Biochemist: A tryptophan sits on a helix at the binding site of our target, a ParE-like toxin domain-containing protein.

The target sequence is: MKSRTEARFWRAVDRLTPEVRRRAGIAFRQFSEDPSTRSLEFKKVGEPSLCSVRVTDAVRALGYLEGDTITWFWIGLHDEYIRRIRTS

The starting nanobody is: QVQLQESGGGLVQAGGSLRLSCAASGTDLDGMIRGWYRQAPGKEREFVATIYPAGSTEYADSVKGRFTISRDNAKNTVYLQMNSLKPEDTAVYYCAVLDFFAGRWLYWGQGTQVTVSS

Backbone model:
């Protein structure tokens, strides 16, 4: 599984605290090694290709899966994540 | 292949300043995390500073308030401004590029020596 990013993903990362950024790095490393890791809760959540992973209890990331590549475009708080997956 | 070249090291008295540069060639690193590490003789390499693609920075506690990391994407270069230098800052300074998703540093420079005399 390969990861790519949009510029807006990095702007979302900038809004996180350093602690949450460190936890995100751990989660994404684990995702690269084994996407099926239970704590990641990797799953499709809307549109044919919209997927999510769990970074912390409060933080989720969203990307589009095409082939073996996910393009991450957002990371943020669970409440905004819920709103985003409802409207997609 | 990406090559990283540090410059700007040297000998400076305690309380002085130096500015390190790390120029990259081979590919555009605008979307990559860039960082600085240092290693004193007989010690483990330690984290100094990181700059994220959108501009956020992180620092080791030992350098906060004294060191500033910055980047110039047009020149594919990162900088480390080091102020109020202490003898404890004496080390070889390495720049690096981090793959956020693989969780490891992909590329390392050859290092530049910084020596702070008392």
């Amino acid at each position: 599984m390969k990861s790519r990013t949009e510029a807006r993903f990095w702007r979302a990362v900038d809004r996180l605290t350093p602690e949450v950024r460190r936890r995100a790095g751990i989660a994404f490393r684990q995702f690269s090694e084994d996407p099926s890791t239970r704590s990641l809760e990797f799953k499709k959540v809307g549109e044919p290709s919209l997927c999510s992973v769990r970074v912390t209890d409060a933080v989720r990331a969203l990307g589009y899966l095409e082939g073996d590549t996910i393009t991450w475009f957002w990371i943020g708080l669970h409440d905004e994540y819920i709103r985003r997956i409802r409207t997609s | 292949q990406v090559q990283l070249q540090e410059s700007g090291g040297g000998l400076v008295q305690a309380g002085g300043s130096l500015r390190l540069s790390c120029a990259a060639s081979g590919t555009d690193l605008d979307g990559m995390i860039r960082g600085w590490y240092r290693q004193a003789p007989g010690k483990e390499r330690e984290f100094v500073a990181t700059i994220y693609p959108a501009g956020s920075t992180e620092y080791a506690d030992s350098v906060k308030g004294r060191f500033t990391i910055s980047r110039d994407n047009a020149k594919n270069t990162v900088y480390l401004q080091m102020n109020s230098l202490k003898p404890e800052d004496t080390a070889v300074y390495y720049c690096a590029v981090l793959d956020f998703f693989a969780g490891r540093w992909l590329y390392w420079g050859q290092g530049t020596q910084v020596t702070v005399s008392s």

How do they meet?

Structural biologist: All structures and binding outcomes here are computed predictions, not measurements. Numbering runs sequentially along each chain. That tryptophan, Trp10, lies against the binder's Ile33 in CDR1, Pro53 and Ala54 in CDR2, and Phe100 in CDR3. Binder Phe101 rests among target aromatic rings, while CDR2 also makes polar contacts with target Asp14 and Arg21.

Biochemist: Substituting the binder's Gly31 to Tyr and Phe100 to Val would impair recognition. True?

Structural biologist: True, predicted recognition is severely impaired, and no reliable binding arrangement emerges. Gly31 only grazes target Trp10, whereas Phe100 lies against target Phe9, Trp10, Ala24, Gly25 and Phe28. Valine may cover that surface poorly, though the bulky tyrosine could also contribute.

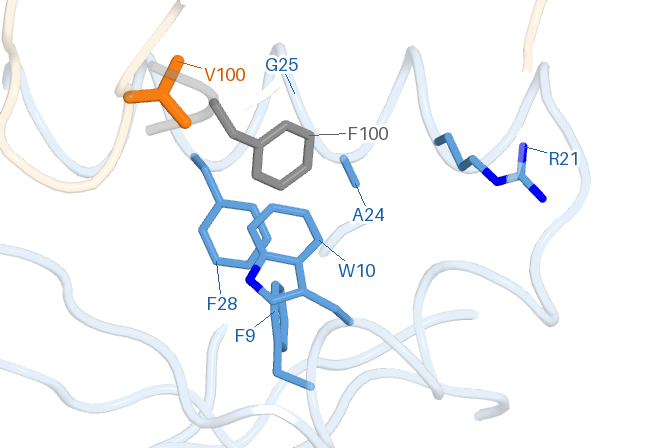
Phe100 to Val, overlaid on the earlier pose, with the old side chain gray, the new one orange, and target residues including Trp10 and Phe28 blue. In every panel, a dashed line is a polar contact in that particular model; some don't hold up in repeat predictions, and the text doesn't count them.

Biochemist: Does Phe100 to Trp with Phe101 to Ser strengthen binding?

Structural biologist: No, predicted binding gets far weaker, with no dependable placement. Serine removes the ring that meets target Ser3, Thr5, Phe9, Phe28 and Trp72, while tryptophan may crowd the neighbouring helices. Their effects can't be separated.

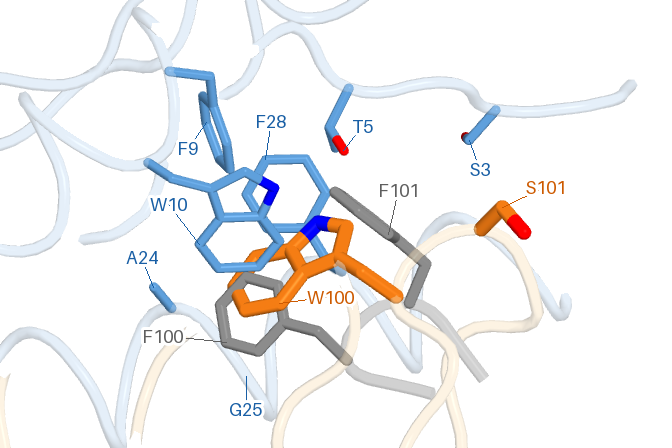
Phe100 to Trp and Phe101 to Ser, near target Phe9, Trp10 and Phe28.

Biochemist: With Gly31 to Ser and Leu98 to Asp, does the nanobody bind more tightly than the start?

Structural biologist: Yes, it is predicted to bind more tightly, and both substitutions carry forward. Ser31 brushes target Thr5 as well as Trp10, while position 98 in CDR3 has no lasting target contact either way. These contacts don't explain the gain.

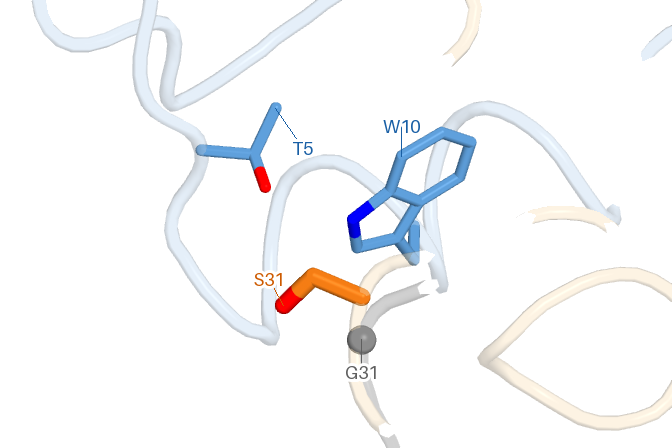
Gly31 to Ser, beside target Thr5 and Trp10.

Biochemist: Does adding Ile33 to Leu, Thr57 to Ala and Trp105 to Ile hurt binding?

Structural biologist: No, it helps predicted binding, and this becomes the best design so far. Leu33 still meets target Trp10, and positions 57 and 105 stay off the interface. Binder Tyr52 and Phe101 now reach Trp10 too, although Ala54 loses target Asp14 and Phe100 loses target Phe9. A closer fit around the tryptophan may be the benefit.

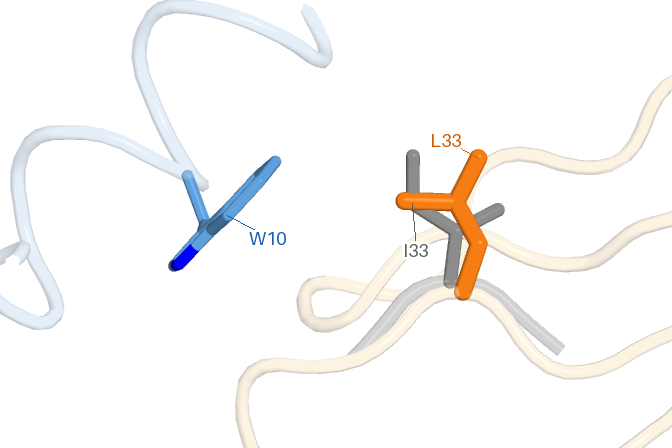
Ile33 to Leu, beside target Trp10.

Biochemist: Would ordering Gly55 to Asp with Phe101 to Tyr give me a better binder?

Structural biologist: No, a far worse one is predicted, without a convincing complex. Gly55 in CDR2 skims target Asp14, so an aspartate there could be repelled. Tyrosine also brings a hydroxyl into the largely aromatic surroundings of Phe101.

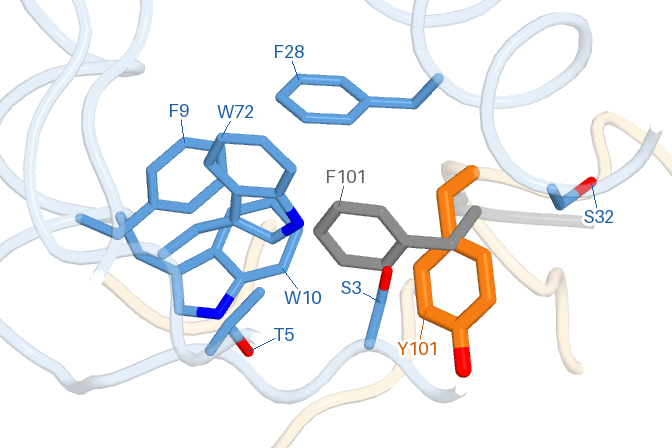
Phe101 to Tyr, near target Phe9, Phe28 and Trp72.

Biochemist: Ser56 to Pro with Ala102 to Asn would impair recognition. Is that so?

Structural biologist: Yes, modelled recognition suffers. Ser56 hydrogen-bonds to target Asp14 and Arg21; proline, lacking both a hydroxyl and a backbone NH, merely rests against them. Asn102, like alanine, hardly reaches target Arg29. Losing the backbone bond to Asp14 is a plausible cost.

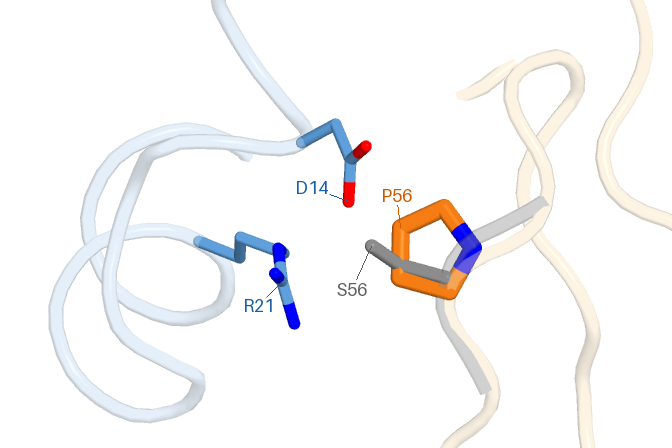
Ser56 to Pro, beside target Asp14 and Arg21.

Biochemist: Does a design with Pro53 to Gln, Phe101 to Leu and Gly103 to Gln bind more tightly than the best design so far?

Structural biologist: No, computed binding is weaker. Gln53 keeps contact with target Trp10, and Gln103 adds packing against target Gly25 and Arg29. Leu101 trades a backbone bond with target Ser32 for one with Arg29 and loses Phe9, Trp10 and Trp72, which may outweigh those additions.

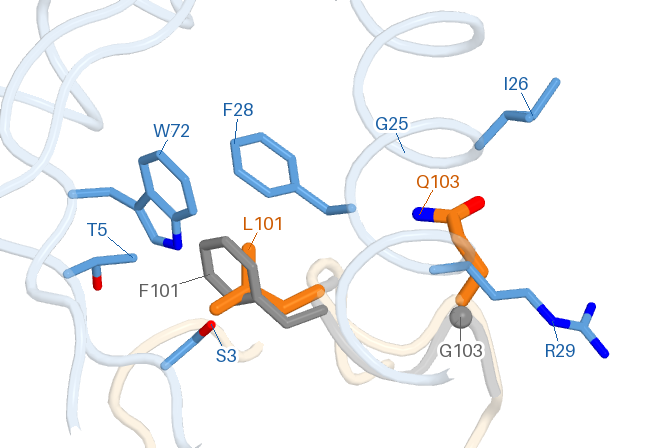
Phe101 to Leu and Gly103 to Gln, near target Gly25, Phe28 and Arg29.

Biochemist: Does Ser31 to Thr with Gly55 to Pro hurt binding?

Structural biologist: Yes, it hurts predicted binding. Both positions still only brush the target, but nearby contacts shift: Ala54 exchanges target Arg11 for Asp14, and Ser56 loses its packing against Asp14. Proline may distort the CDR2 turn.

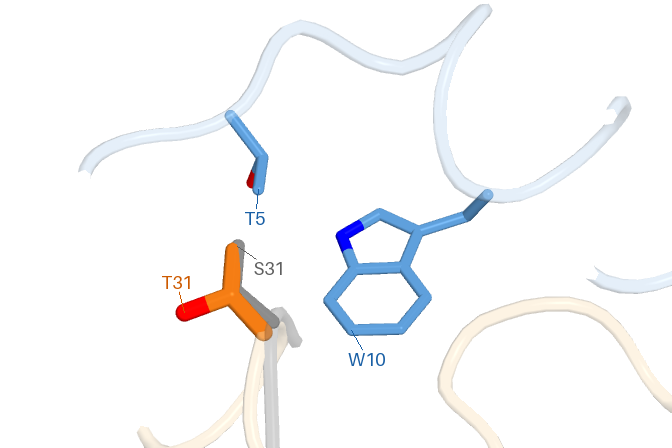
Ser31 to Thr, beside target Thr5 and Trp10.

Biochemist: Would I get a better binder from Ala54 to Trp and Gly55 to Asp?

Structural biologist: No, the prediction is far worse, with no trustworthy arrangement. Ala54 fits against target Trp10 and Arg11, where a large ring may lack room, and aspartate would again sit near target Asp14.

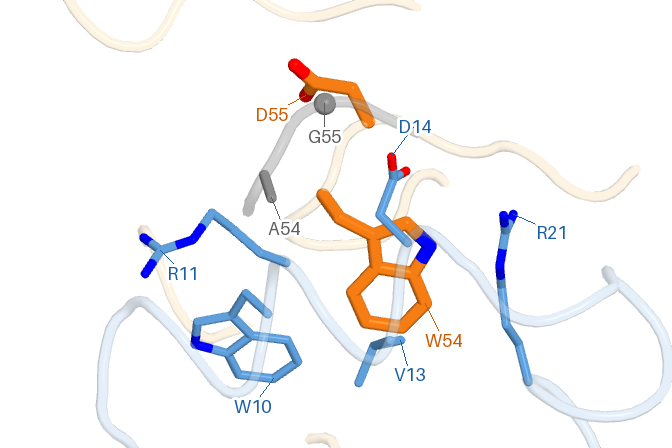
Ala54 to Trp and Gly55 to Asp, near target Trp10, Arg11 and Asp14.

Biochemist: Suppose I say Pro53 to Val with Gly103 to Glu impairs recognition.

Structural biologist: The prediction agrees. Glu103 gains packing against target Gly25, Ile26 and Arg29, and Val53 retains target Trp10, but binder Tyr52 loses that tryptophan. Replacing proline and glycine may alter the loops' shapes at a cost the new contacts can't repay.

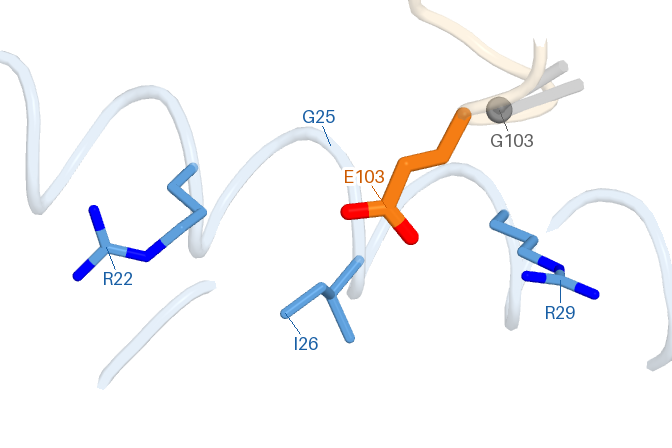
Gly103 to Glu, near target Gly25, Ile26 and Arg29.

Biochemist: Do Ser56 to Val, Phe100 to Asn and Phe101 to Ala strengthen binding?

Structural biologist: No, expected binding is much weaker, and the nanobody has no clear placement. Both rings that cover the target's aromatic patch disappear, along with the hydroxyl that bonds to target Asp14 and Arg21. Lost hydrophobic burial probably contributes.

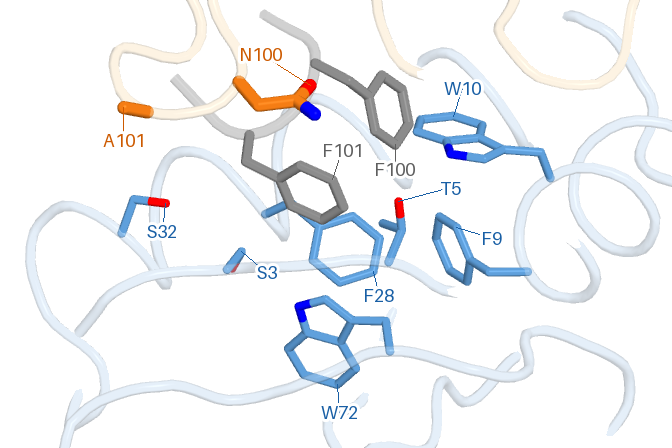
Phe100 to Asn and Phe101 to Ala, overlaid on the earlier pose near target Phe9, Trp10 and Phe28.

Biochemist: Is binding tighter than in the best design so far with Asp30 to Ser, Ser31 to Asn and Tyr52 to Trp?

Structural biologist: No, it is predicted to be weaker. Position 30 stays off the interface, Asn31 gains a hydrogen bond to target Trp10, and Trp52 keeps tyrosine's partners, target Trp10, Val13 and Arg21. However, Phe101 loses target Phe9 and Trp10, so the cost may arise away from the substitutions.

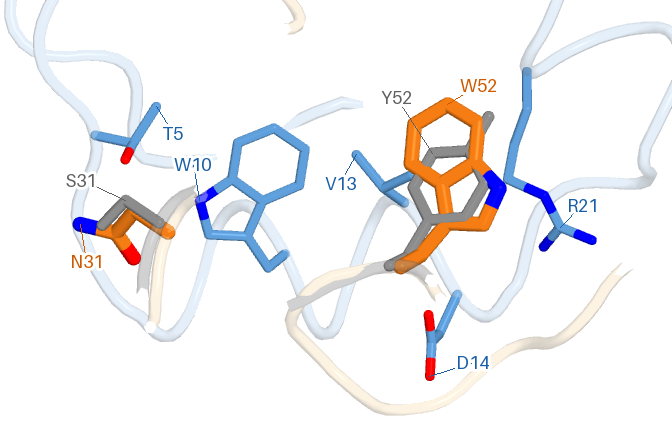
Tyr52 to Trp and Ser31 to Asn, near target Trp10, Val13 and Arg21.

Biochemist: Do Tyr52 to Phe, Pro53 to Gly and Phe100 to Leu hurt binding?

Structural biologist: Yes, predicted binding falls sharply, leaving no well-defined complex. All the original residues touch target Trp10. Glycine may loosen CDR2, and leucine lacks the broad, flat face of Phe100, but neither effect is isolated.

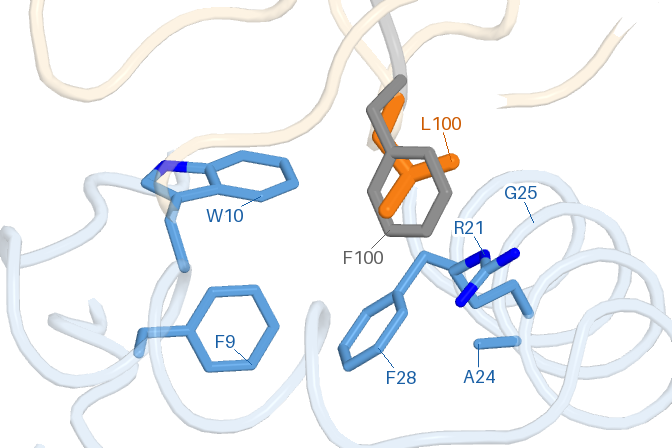
Phe100 to Leu, near target Trp10, Ala24, Gly25 and Phe28.

Biochemist: Would ordering Pro53 to Ile, Gly55 to Asp and Phe101 to Gly improve on what I have?

Structural biologist: No, it is modelled as a far worse binder, with no reliable fit. Glycine would vacate the space beside target Phe9, Phe28 and Trp72, while the CDR2 substitutions could disturb the approach to target Trp10 and Asp14.

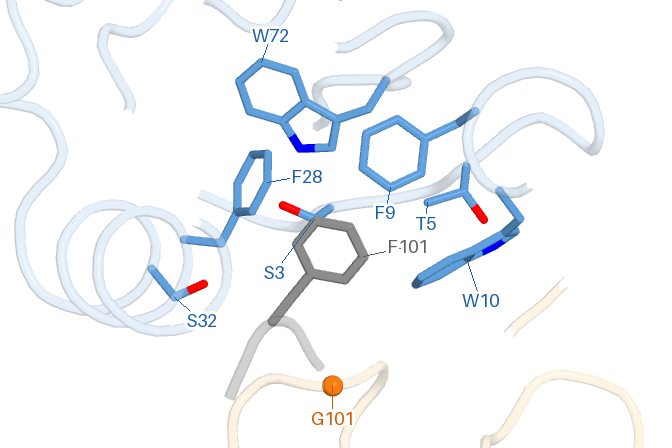
Phe101 to Gly, overlaid on the earlier pose near target Phe9, Phe28 and Trp72.

Biochemist: Glu58 to Asp with Phe101 to Asn would impair recognition. True?

Structural biologist: Not true; predicted recognition stays about level, and neither substitution is kept. Asp58 preserves the contact with target Pro18 and the salt bridge to Arg21. Asn101 gives up the aromatic contacts but hydrogen-bonds to Ser3 and Thr5 on the target's strand, while binder Ala102 takes over the backbone bond to target Ser32. These polar contacts may compensate for the ring.

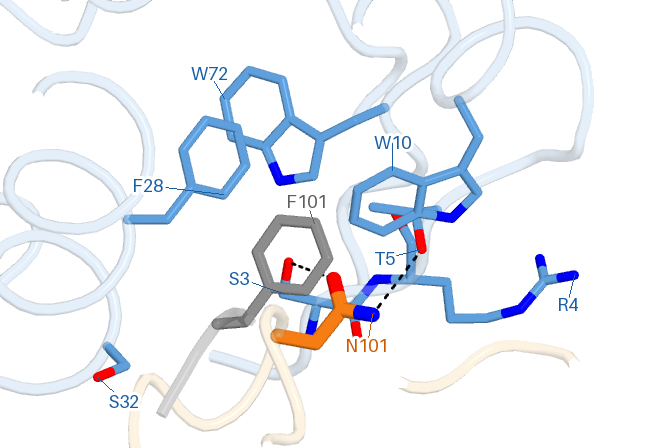
Phe101 to Asn, near target Ser3, Arg4 and Thr5.

Biochemist: Does Ser56 to Ala with Ala102 to Val strengthen binding?

Structural biologist: Yes, predicted binding strengthens, and both are kept. Ala56 loses the hydroxyl's bonds to target Asp14 and Arg21 but retains its backbone bond and packing with Asp14. Val102 still only grazes target Arg29. The hydroxyl appears dispensable, though the contacts leave the gain unexplained.

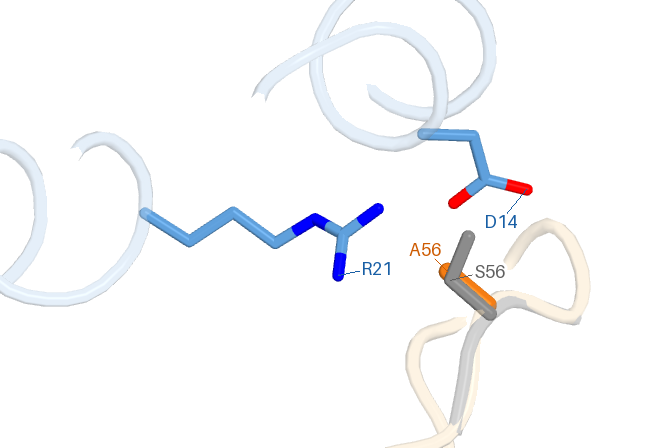
Ser56 to Ala, beside target Asp14 and Arg21.

Biochemist: Which design is best overall?

Structural biologist: That one, predicted to bind far better than the start, with a confidently modelled interface. It carries Gly31 to Ser, Ile33 to Leu, Ser56 to Ala, Thr57 to Ala, Leu98 to Asp, Ala102 to Val and Trp105 to Ile.

Its sequence is: QVQLQESGGGLVQAGGSLRLSCAASGTDLDSMLRGWYRQAPGKEREFVATIYPAGAAEYADSVKGRFTISRDNAKNTVYLQMNSLKPEDTAVYYCAVDDFFVGRILYWGQGTQVTVSS

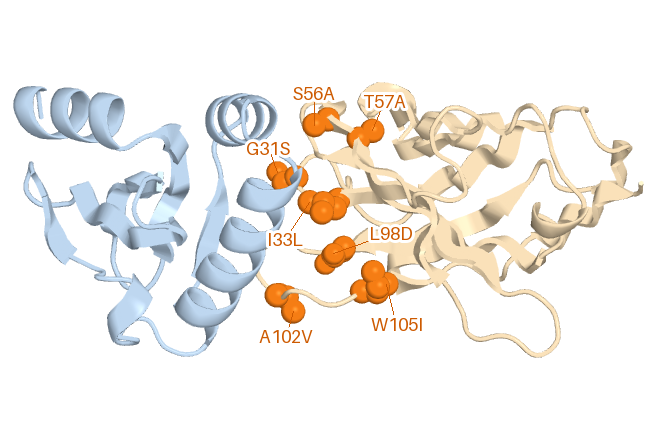
The final complex, with the target pale blue, the binder pale orange, and side chains that differ from the start as orange spheres.

Biochemist: So what does this target want from a binder?

Structural biologist: The predictions favor surrounding target Trp10 with nonpolar and aromatic side chains: Leu33, Tyr52, Pro53, a small Ala54, Phe100 and Phe101. Every design replacing Phe100 fares far worse. Phe101 also reaches target Phe9, Phe28 and Trp72, although asparagine bonding to the strand may be a comparable alternative.

They also favor Gly55 and a small residue at 56, both offering backbone hydrogen bonds to target Asp14, and an acidic side chain at 58 for target Arg21. They argue against aspartate at 55, proline at 55 or 56, bulk at 54, and replacing Pro53 or Gly103. Because the substitutions always come in groups, each of these preferences remains an inference.